The target is the Staphylococcus regulatory protein MsaA.

Target sequence: NIVEKYQYKDFDDMFKHYQQLINQCKVQFDNYVTGKYNIYEFYNNCDMNYCEDCEEDLQIFYSFIVLQNNEVYYKLPIID

Starting minibinder: GPPEGEKETVPLTLEELSKFTINALEELIDHAEWMLKNEGKKMSKKFRKAAEEFLELLQEALEEKRRSGADRDAEAKAGKSDFSVITPMPAAN

Modelled complex:
């Protein structure tokens, strides 16, 4: 199991990149949901998809969690 | 613009999870439980198992920090006022 991590010096740099990541995923995935803490969870339907590492079950969930000082940051505005 | 070239791939281990504060671990656990409860029917069997394993790791990390007296919050604070974005759900390989 691995995690991709990006680091930023301030909120503005983080949020600009965060918006880009979310908007890219809105194009690439069939569905998304915002969870209890406004955390986006992107997923494809449970059919064949473009996951190169999956053999039997090609479903992918992809999420983004923002941290400030190693605490979950919930005060993100909604991404249109 | 944003420092997009600073992407890092880290293993999802107890050592890495121990860097979070107790509050962050509690909130991540709450989120993972919410996903399993509310979105579990949409998850494949393989992905649901991975999510359950992640939840178990979070719980184990939280228990360890509580046993150790949670003084590691001072170490996490030494990371200062930095922001990060992580993708905590591993690819289901």
């Amino acid at each position: 199991n691995i995690v991709e991590k990006y680091q930023y010096k301030d909120f503005d740099d983080m949020f600009k990149h965060y918006q880009q990541l979310i908007n890219q995923c809105k194009v690439q995935f069939d569905n998304y949901v915002t969870g209890k803490y406004n955390i986006y969870e992107f997923y494809n339907n449970c059919d064949m998809n473009y996951c190169e590492d999956c053999e039997e079950d090609l479903q992918i969930f992809y999420s983004f969690i923002v941290l400030q000082n190693n605490e979950v940051y919930y005060k993100l505005p909604i991404i249109d | 613009g944003p420092p997009e070239g600073e992407k890092e791939t880290v293993p999802l281990t107890l050592e890495e999870l121990s860097k979070f504060t107790i509050n962050a671990l509690e909130e991540l656990i709450d989120h993972a439980e919410w996903m399993l409860k509310n979105e579990g029917k949409k998850m494949s069997k393989k992905f649901r198992k991975a999510a359950e394993e992640f939840l178990e790791l979070l719980q184990e990390a939280l228990e360890e920090k509580r046993r150790s007296g949670a003084d590691r919050d001072a170490e996490a604070k030494a990371g200062k006022s930095d922001f990060s974005v992580i993708t905590p759900m591993p690819a289901a390989n």

All structures and binding outcomes here are computed, not measured in the lab.

Q: In the model, do the binder substitutions K7E and F20M tighten or loosen the complex?

A: Neither, so the starting design remains the running best. Glu7, in the binder's first strand, still rests against target Tyr6 but brings a like charge near target Glu4. In a loop, Met20 only grazes target Leu67 and Asn70, which phenylalanine lay against.

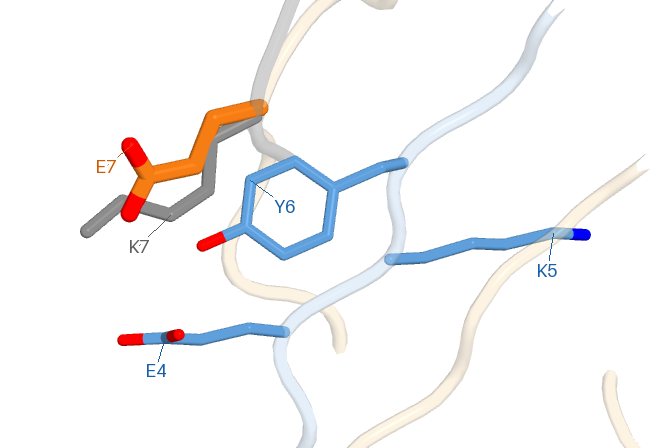
K7E beside target Glu4, Lys5 and Tyr6, with the old side chain gray, the new one orange and target residues blue. These views use one predicted model apiece and draw its polar contacts as dashes; the text goes by what most predictions agree on, which may be fewer bonds.

Q: Are P3A and E4K a predicted gain or loss for binding?

A: Seemingly a wash. Neither loop position had a steady hold on the target, and afterward Lys4 merely brushes target Tyr8. Binder Glu6 gains a backbone hydrogen bond with target Gln7, to no evident benefit.

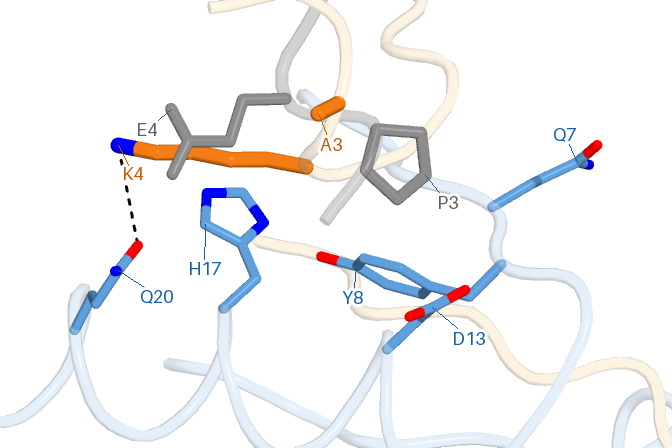
P3A and E4K, with target Tyr8, Asp13 and His17.

Q: Are F47D and N93D predicted to improve on the running best?

A: No, they come out roughly equal. Asp47, in the third helix, keeps phenylalanine's contact with target Phe61 and adds Ile60, so an aromatic ring seems optional here. Position 93 has no stable target contact either way.

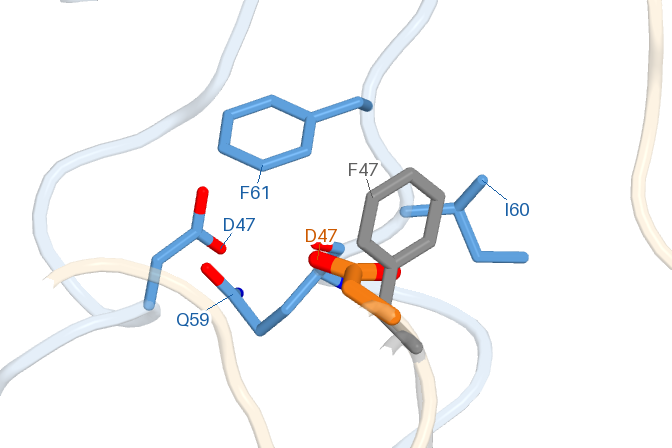
F47D near target Gln59, Ile60 and Phe61.

Q: What do T87I and P88M do to the modelled complex?

A: They tighten it greatly, making a new running best. Both sit in the binder's second strand, which pairs with target strands on either side. Ile87 gives up threonine's side-chain hydrogen bond to the backbone of target Glu4, but keeps the backbone pairing and offers a fully nonpolar surface to target Tyr62 and Phe64.

Proline lacks the amide hydrogen that strand pairing uses. Met88 has one, and it forms a backbone hydrogen bond with target Ser63 while still touching Ile65. Better burial and fuller pairing could both help, though their shares can't be separated.

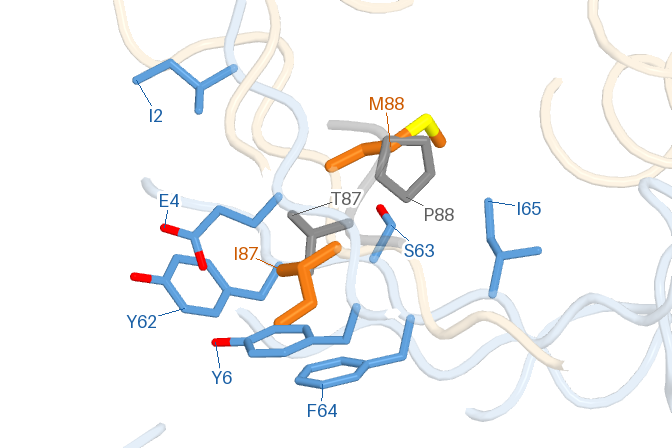
T87I and P88M among target Glu4, Tyr62, Ser63, Phe64 and Ile65.

Q: Do E8G and F47G count as a gain or a loss?

A: A predicted loss. Gly8 preserves the first strand's backbone bond with target Lys5, but Gly47 leaves target Phe61, which even aspartate reached. Glycine's flexibility may also unsettle both strand and helix.

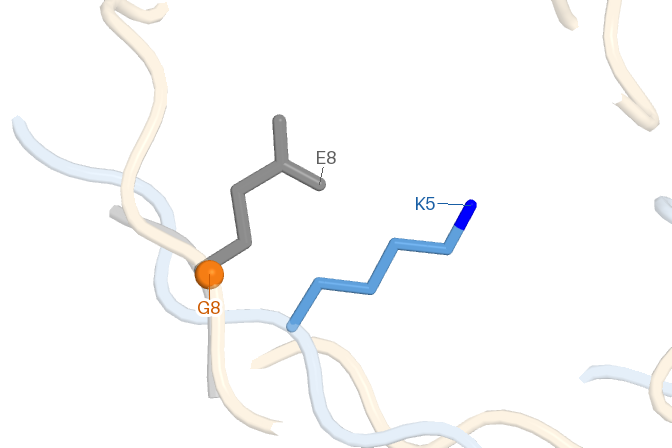
E8G next to target Lys5.

Q: Should we expect K42W and K80H to beat the running best?

A: No, they are about level. Trp42, in the second helix, meets target Tyr43 as lysine did. Its backbone bond to target Gln59 survives, as does loop residue 80's to target Asn69, probably because neither needs a particular side chain.

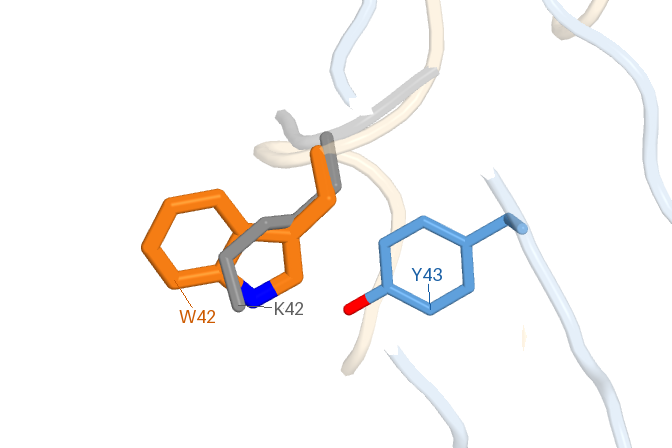
K42W alongside target Tyr43.

Q: Does the computed complex get tighter or looser with L12V and S84D?

A: It is essentially unchanged. Val12, in a loop, still touches target Asn1 and Val3 but loses the backbone bond to Asn1. Asp84 keeps the second strand paired with target Leu67 and reaches the oppositely charged target Lys5, while binder Ile86 loses touch with that lysine.

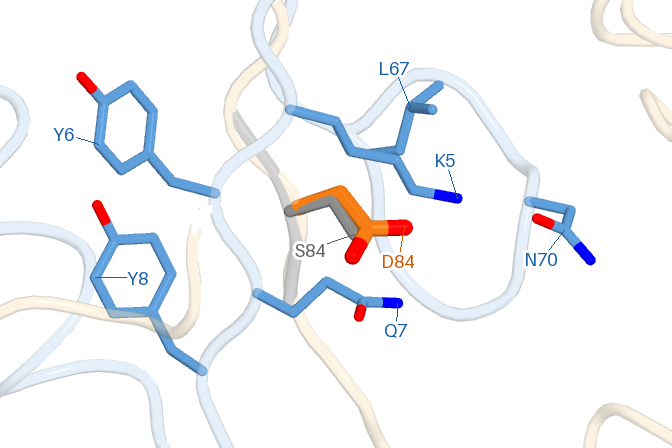
S84D near target Lys5, Gln7 and Leu67.

Q: Does predicted binding gain or lose from K19R and E27Q?

A: Seemingly neither. Arg19, in the first helix, stays on the fringe, skimming target Lys5 and Asn70. Gln27, in the second, sheds a negative charge and adds target Val72 to its contact with Tyr37.

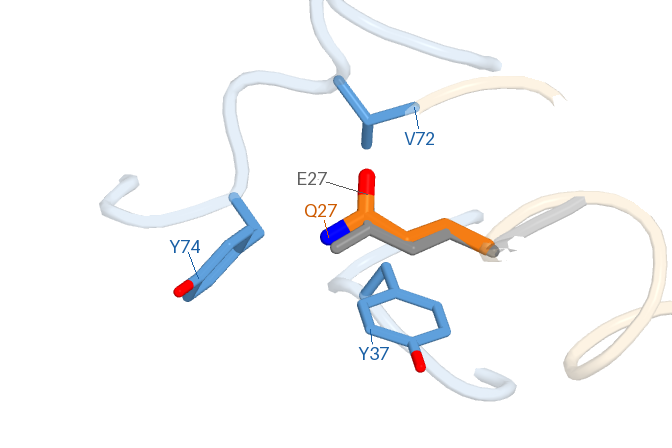
E27Q with target Tyr37, Val72 and Tyr74.

Q: Are E27K and M89I a predicted improvement on the running best?

A: Yes, and both carry forward. Lys27 spans target Tyr37, Val72 and Tyr74, the last of which neither glutamate nor glutamine reached. Its long chain and positive tip may suit those aromatic rings. Ile89 keeps its backbone bond with target Ile2 and its contact with Tyr62, though it drops methionine's side-chain contacts with Ile2 and Glu4. Branched isoleucine favors strands, so either substitution could be responsible.

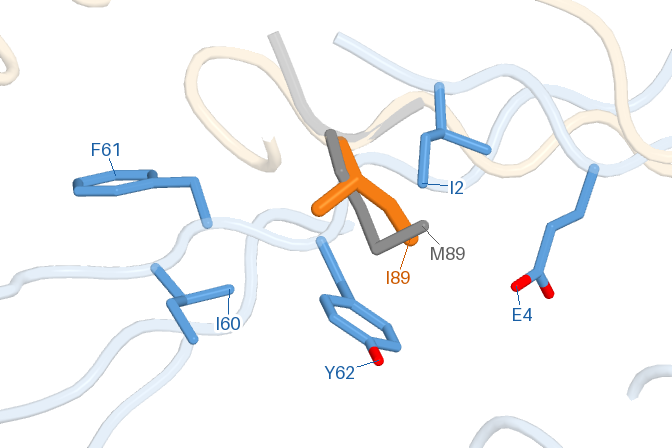
M89I near target Ile2, Glu4 and Tyr62.

Q: Do E4S and V10A tighten or loosen the modelled complex?

A: Neither. Ser4 removes a like charge near target Asp13 and settles against target His17. Ala10 loses side-chain contact with target Val3 but keeps their backbone bond, which may be what matters in this strand.

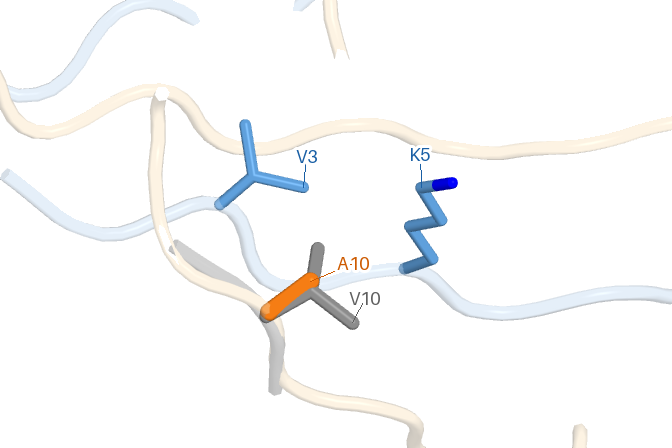
V10A beside target Val3 and Lys5.

Q: Is the variant with E4K and K7V a gain or a loss?

A: A loss, by the prediction. Lys4 finds no steady partner, and Val7 gives up lysine's contacts with target Glu4 and Tyr6. The first strand appears to slip: binder Glu8 unpairs from target Lys5, and binder Val10 switches from target Val3 to Ile2. E4K was tolerated in an earlier design, so suspicion falls on valine, which is shorter than the lysine and glutamate that both reached Tyr6.

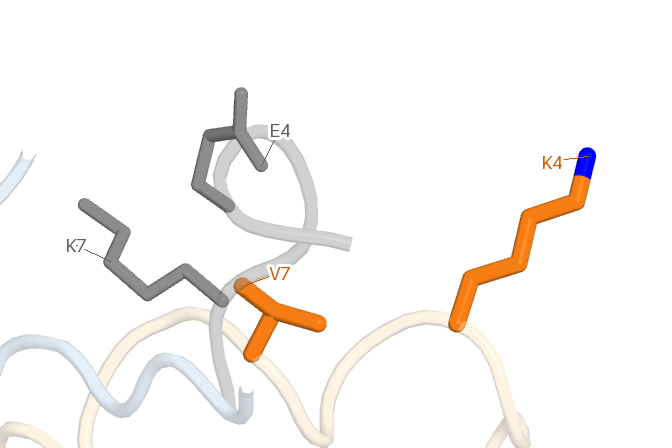
K7V and E4K, with the old binder laid onto the new pose and no target residue close enough to draw.

Q: Are W34Y and F83Q expected to improve on the running best?

A: No, they are a step backward. Tyr34, in the second helix, keeps target Gly35 and Lys36 but loses Val33. In the second strand, Phe83 nestled among target Tyr8, Asp10, Phe11, Met14, Gln68 and Tyr73. Polar Gln83 abandons this largely aromatic pocket and shifts its backbone pairing from target Tyr8 to Asn69. The vacated pocket is the likelier cause.

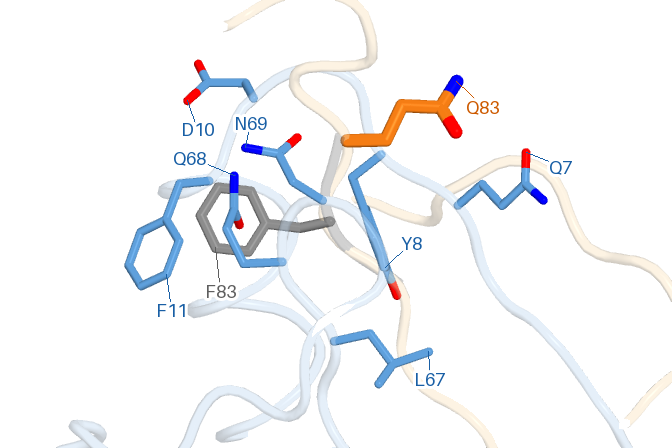
F83Q with target Tyr8, Phe11, Gln68 and Asn69.

Q: How does the computed complex respond to E39Q and K42D?

A: It holds steady. In the second helix, Gln39 touches target Val33 as glutamate did. Asp42 keeps lysine's contacts and adds a hydrogen bond to target Tyr43. With lysine, tryptophan and aspartate all accepted, position 42 looks permissive.

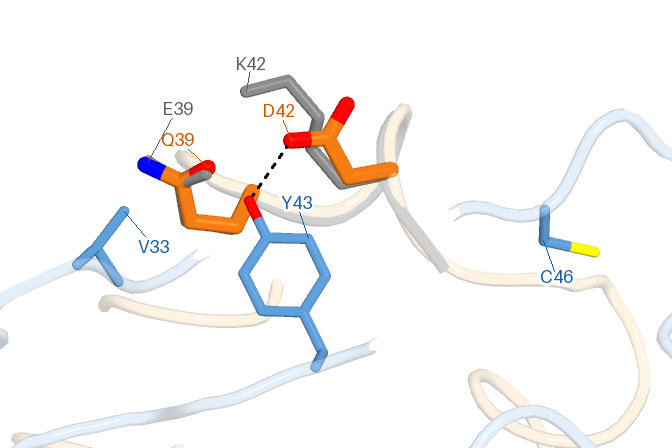
E39Q and K42D near target Val33 and Tyr43.

Q: Do H31N and P90M bring a gain or a loss?

A: A predicted gain, giving a new running best. In the second helix, the smaller Asn31 loses some packing but preserves histidine's hydrogen bonds to target Glu41 and the backbone of target Lys36. Pro90 hardly reached the target, whereas Met90 leans on target Asn1 and forms a backbone bond with target Phe61. Removing another proline plausibly extends the second strand's pairing, though Asn31 may contribute too.

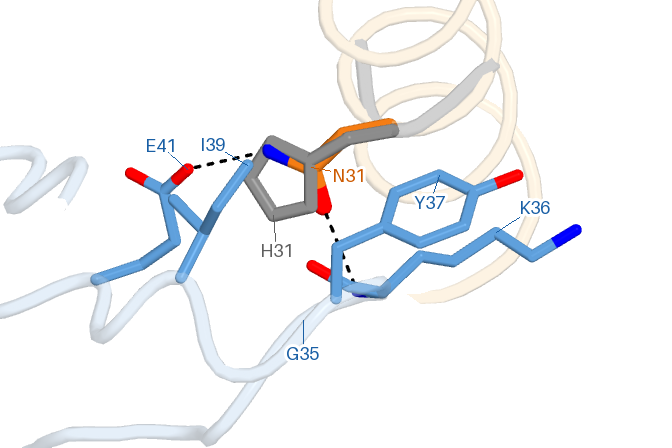
H31N among target Lys36, Ile39 and Glu41.

Q: Do M88F and A91V come out ahead of the running best?

A: No, predicted binding weakens. Both second-strand positions keep their backbone bonds, to target Ser63 and Asn1 respectively. Phe88, however, trades target Ile65 for contact with Val3 and Ser63. A rigid ring may fit here less well than flexible methionine, although Val91 can't be ruled out.

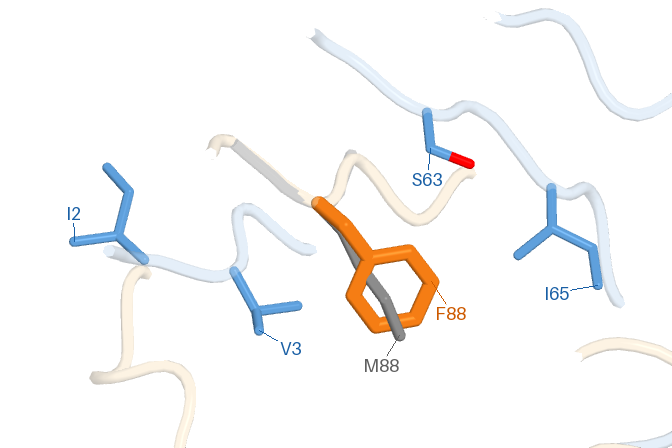
M88F near target Val3, Ser63 and Ile65.

Q: In the model, do M35V and F54L tighten or loosen the complex?

A: They loosen it. Val35 still meets target Glu41 but falls short of Val33, and Leu54 touches target Phe61 where phenylalanine had no steady contact. Binder Lys42 lets go of target Tyr43 and Gln59. The smaller side chains may rearrange the second and third helices that carry them.

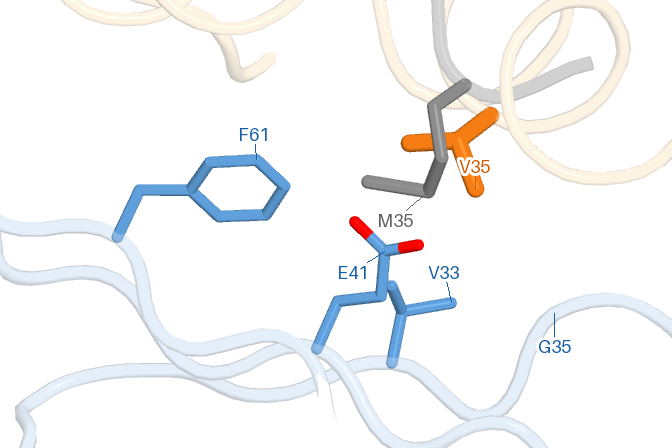
M35V with target Val33, Glu41 and Phe61.

Q: Are S84E and I86T a gain or a loss for predicted binding?

A: Seemingly a wash. Glu84 keeps serine's hydrogen bond to target Gln7 and extends to target Lys5, while Thr86 loses isoleucine's contacts with Lys5 and target Leu67. Both stay backbone-paired, which may explain the tolerance.

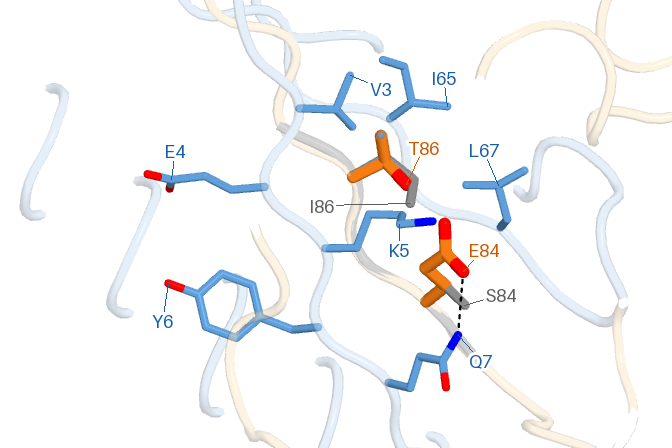
S84E and I86T near target Lys5, Gln7 and Leu67.

Q: Are E6D and A24E predicted to improve on the running best?

A: No, they set it back. Asp6 loses the first strand's backbone bond with target Gln7. In the second helix, Ala24 only skimmed the target, while Glu24 presses against target Leu67, Asn70, Glu71 and Val72 and bonds to Glu71's backbone. Binder Thr21 loses its hold on Glu71, so crowding beside an acidic residue may cost more than the new contacts return.

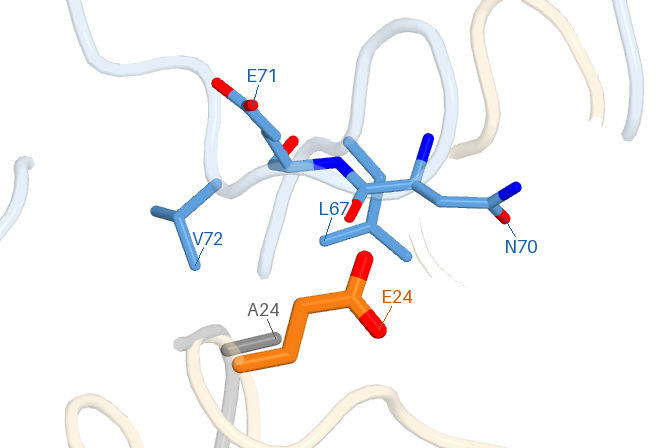
A24E against target Leu67, Asn70, Glu71 and Val72.

The best design overall carries E27K, H31N, T87I, P88M, M89I and P90M. It is predicted to bind far better than the start, with a confidently modelled interface.

Final sequence: GPPEGEKETVPLTLEELSKFTINALEKLIDNAEWMLKNEGKKMSKKFRKAAEEFLELLQEALEEKRRSGADRDAEAKAGKSDFSVIIMIMAAN

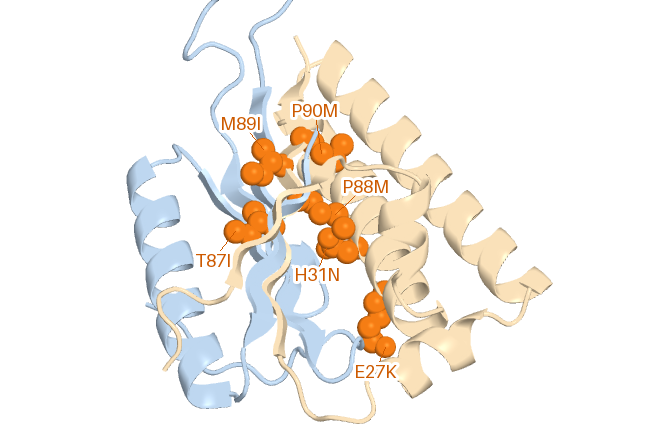
The final complex, with the target pale blue, the binder pale orange and side chains that differ from the start as orange spheres.

The predictions favor a binder whose second strand pairs continuously with MsaA, free of proline at 88 and 90. That strand does best with an aromatic at 83 for the pocket around target Phe11, Met14 and Tyr73, branched nonpolar residues at 87 and 89 against target Tyr62, and methionine at 88 and 90. The first strand should stay in register, with a long side chain at 7 reaching target Tyr6.

On the second helix, the models favor lysine at 27 for target Tyr37 and Tyr74, a hydrogen-bonding residue at 31 for target Glu41, and methionine at 35. Binder positions 42 and 84 tolerate variety. The substitutions to avoid, each seen only as half of a pair, are glycine at 8 or 47, aspartate at 6, valine at 7 or 35, glutamate at 24, glutamine at 83 and phenylalanine at 88.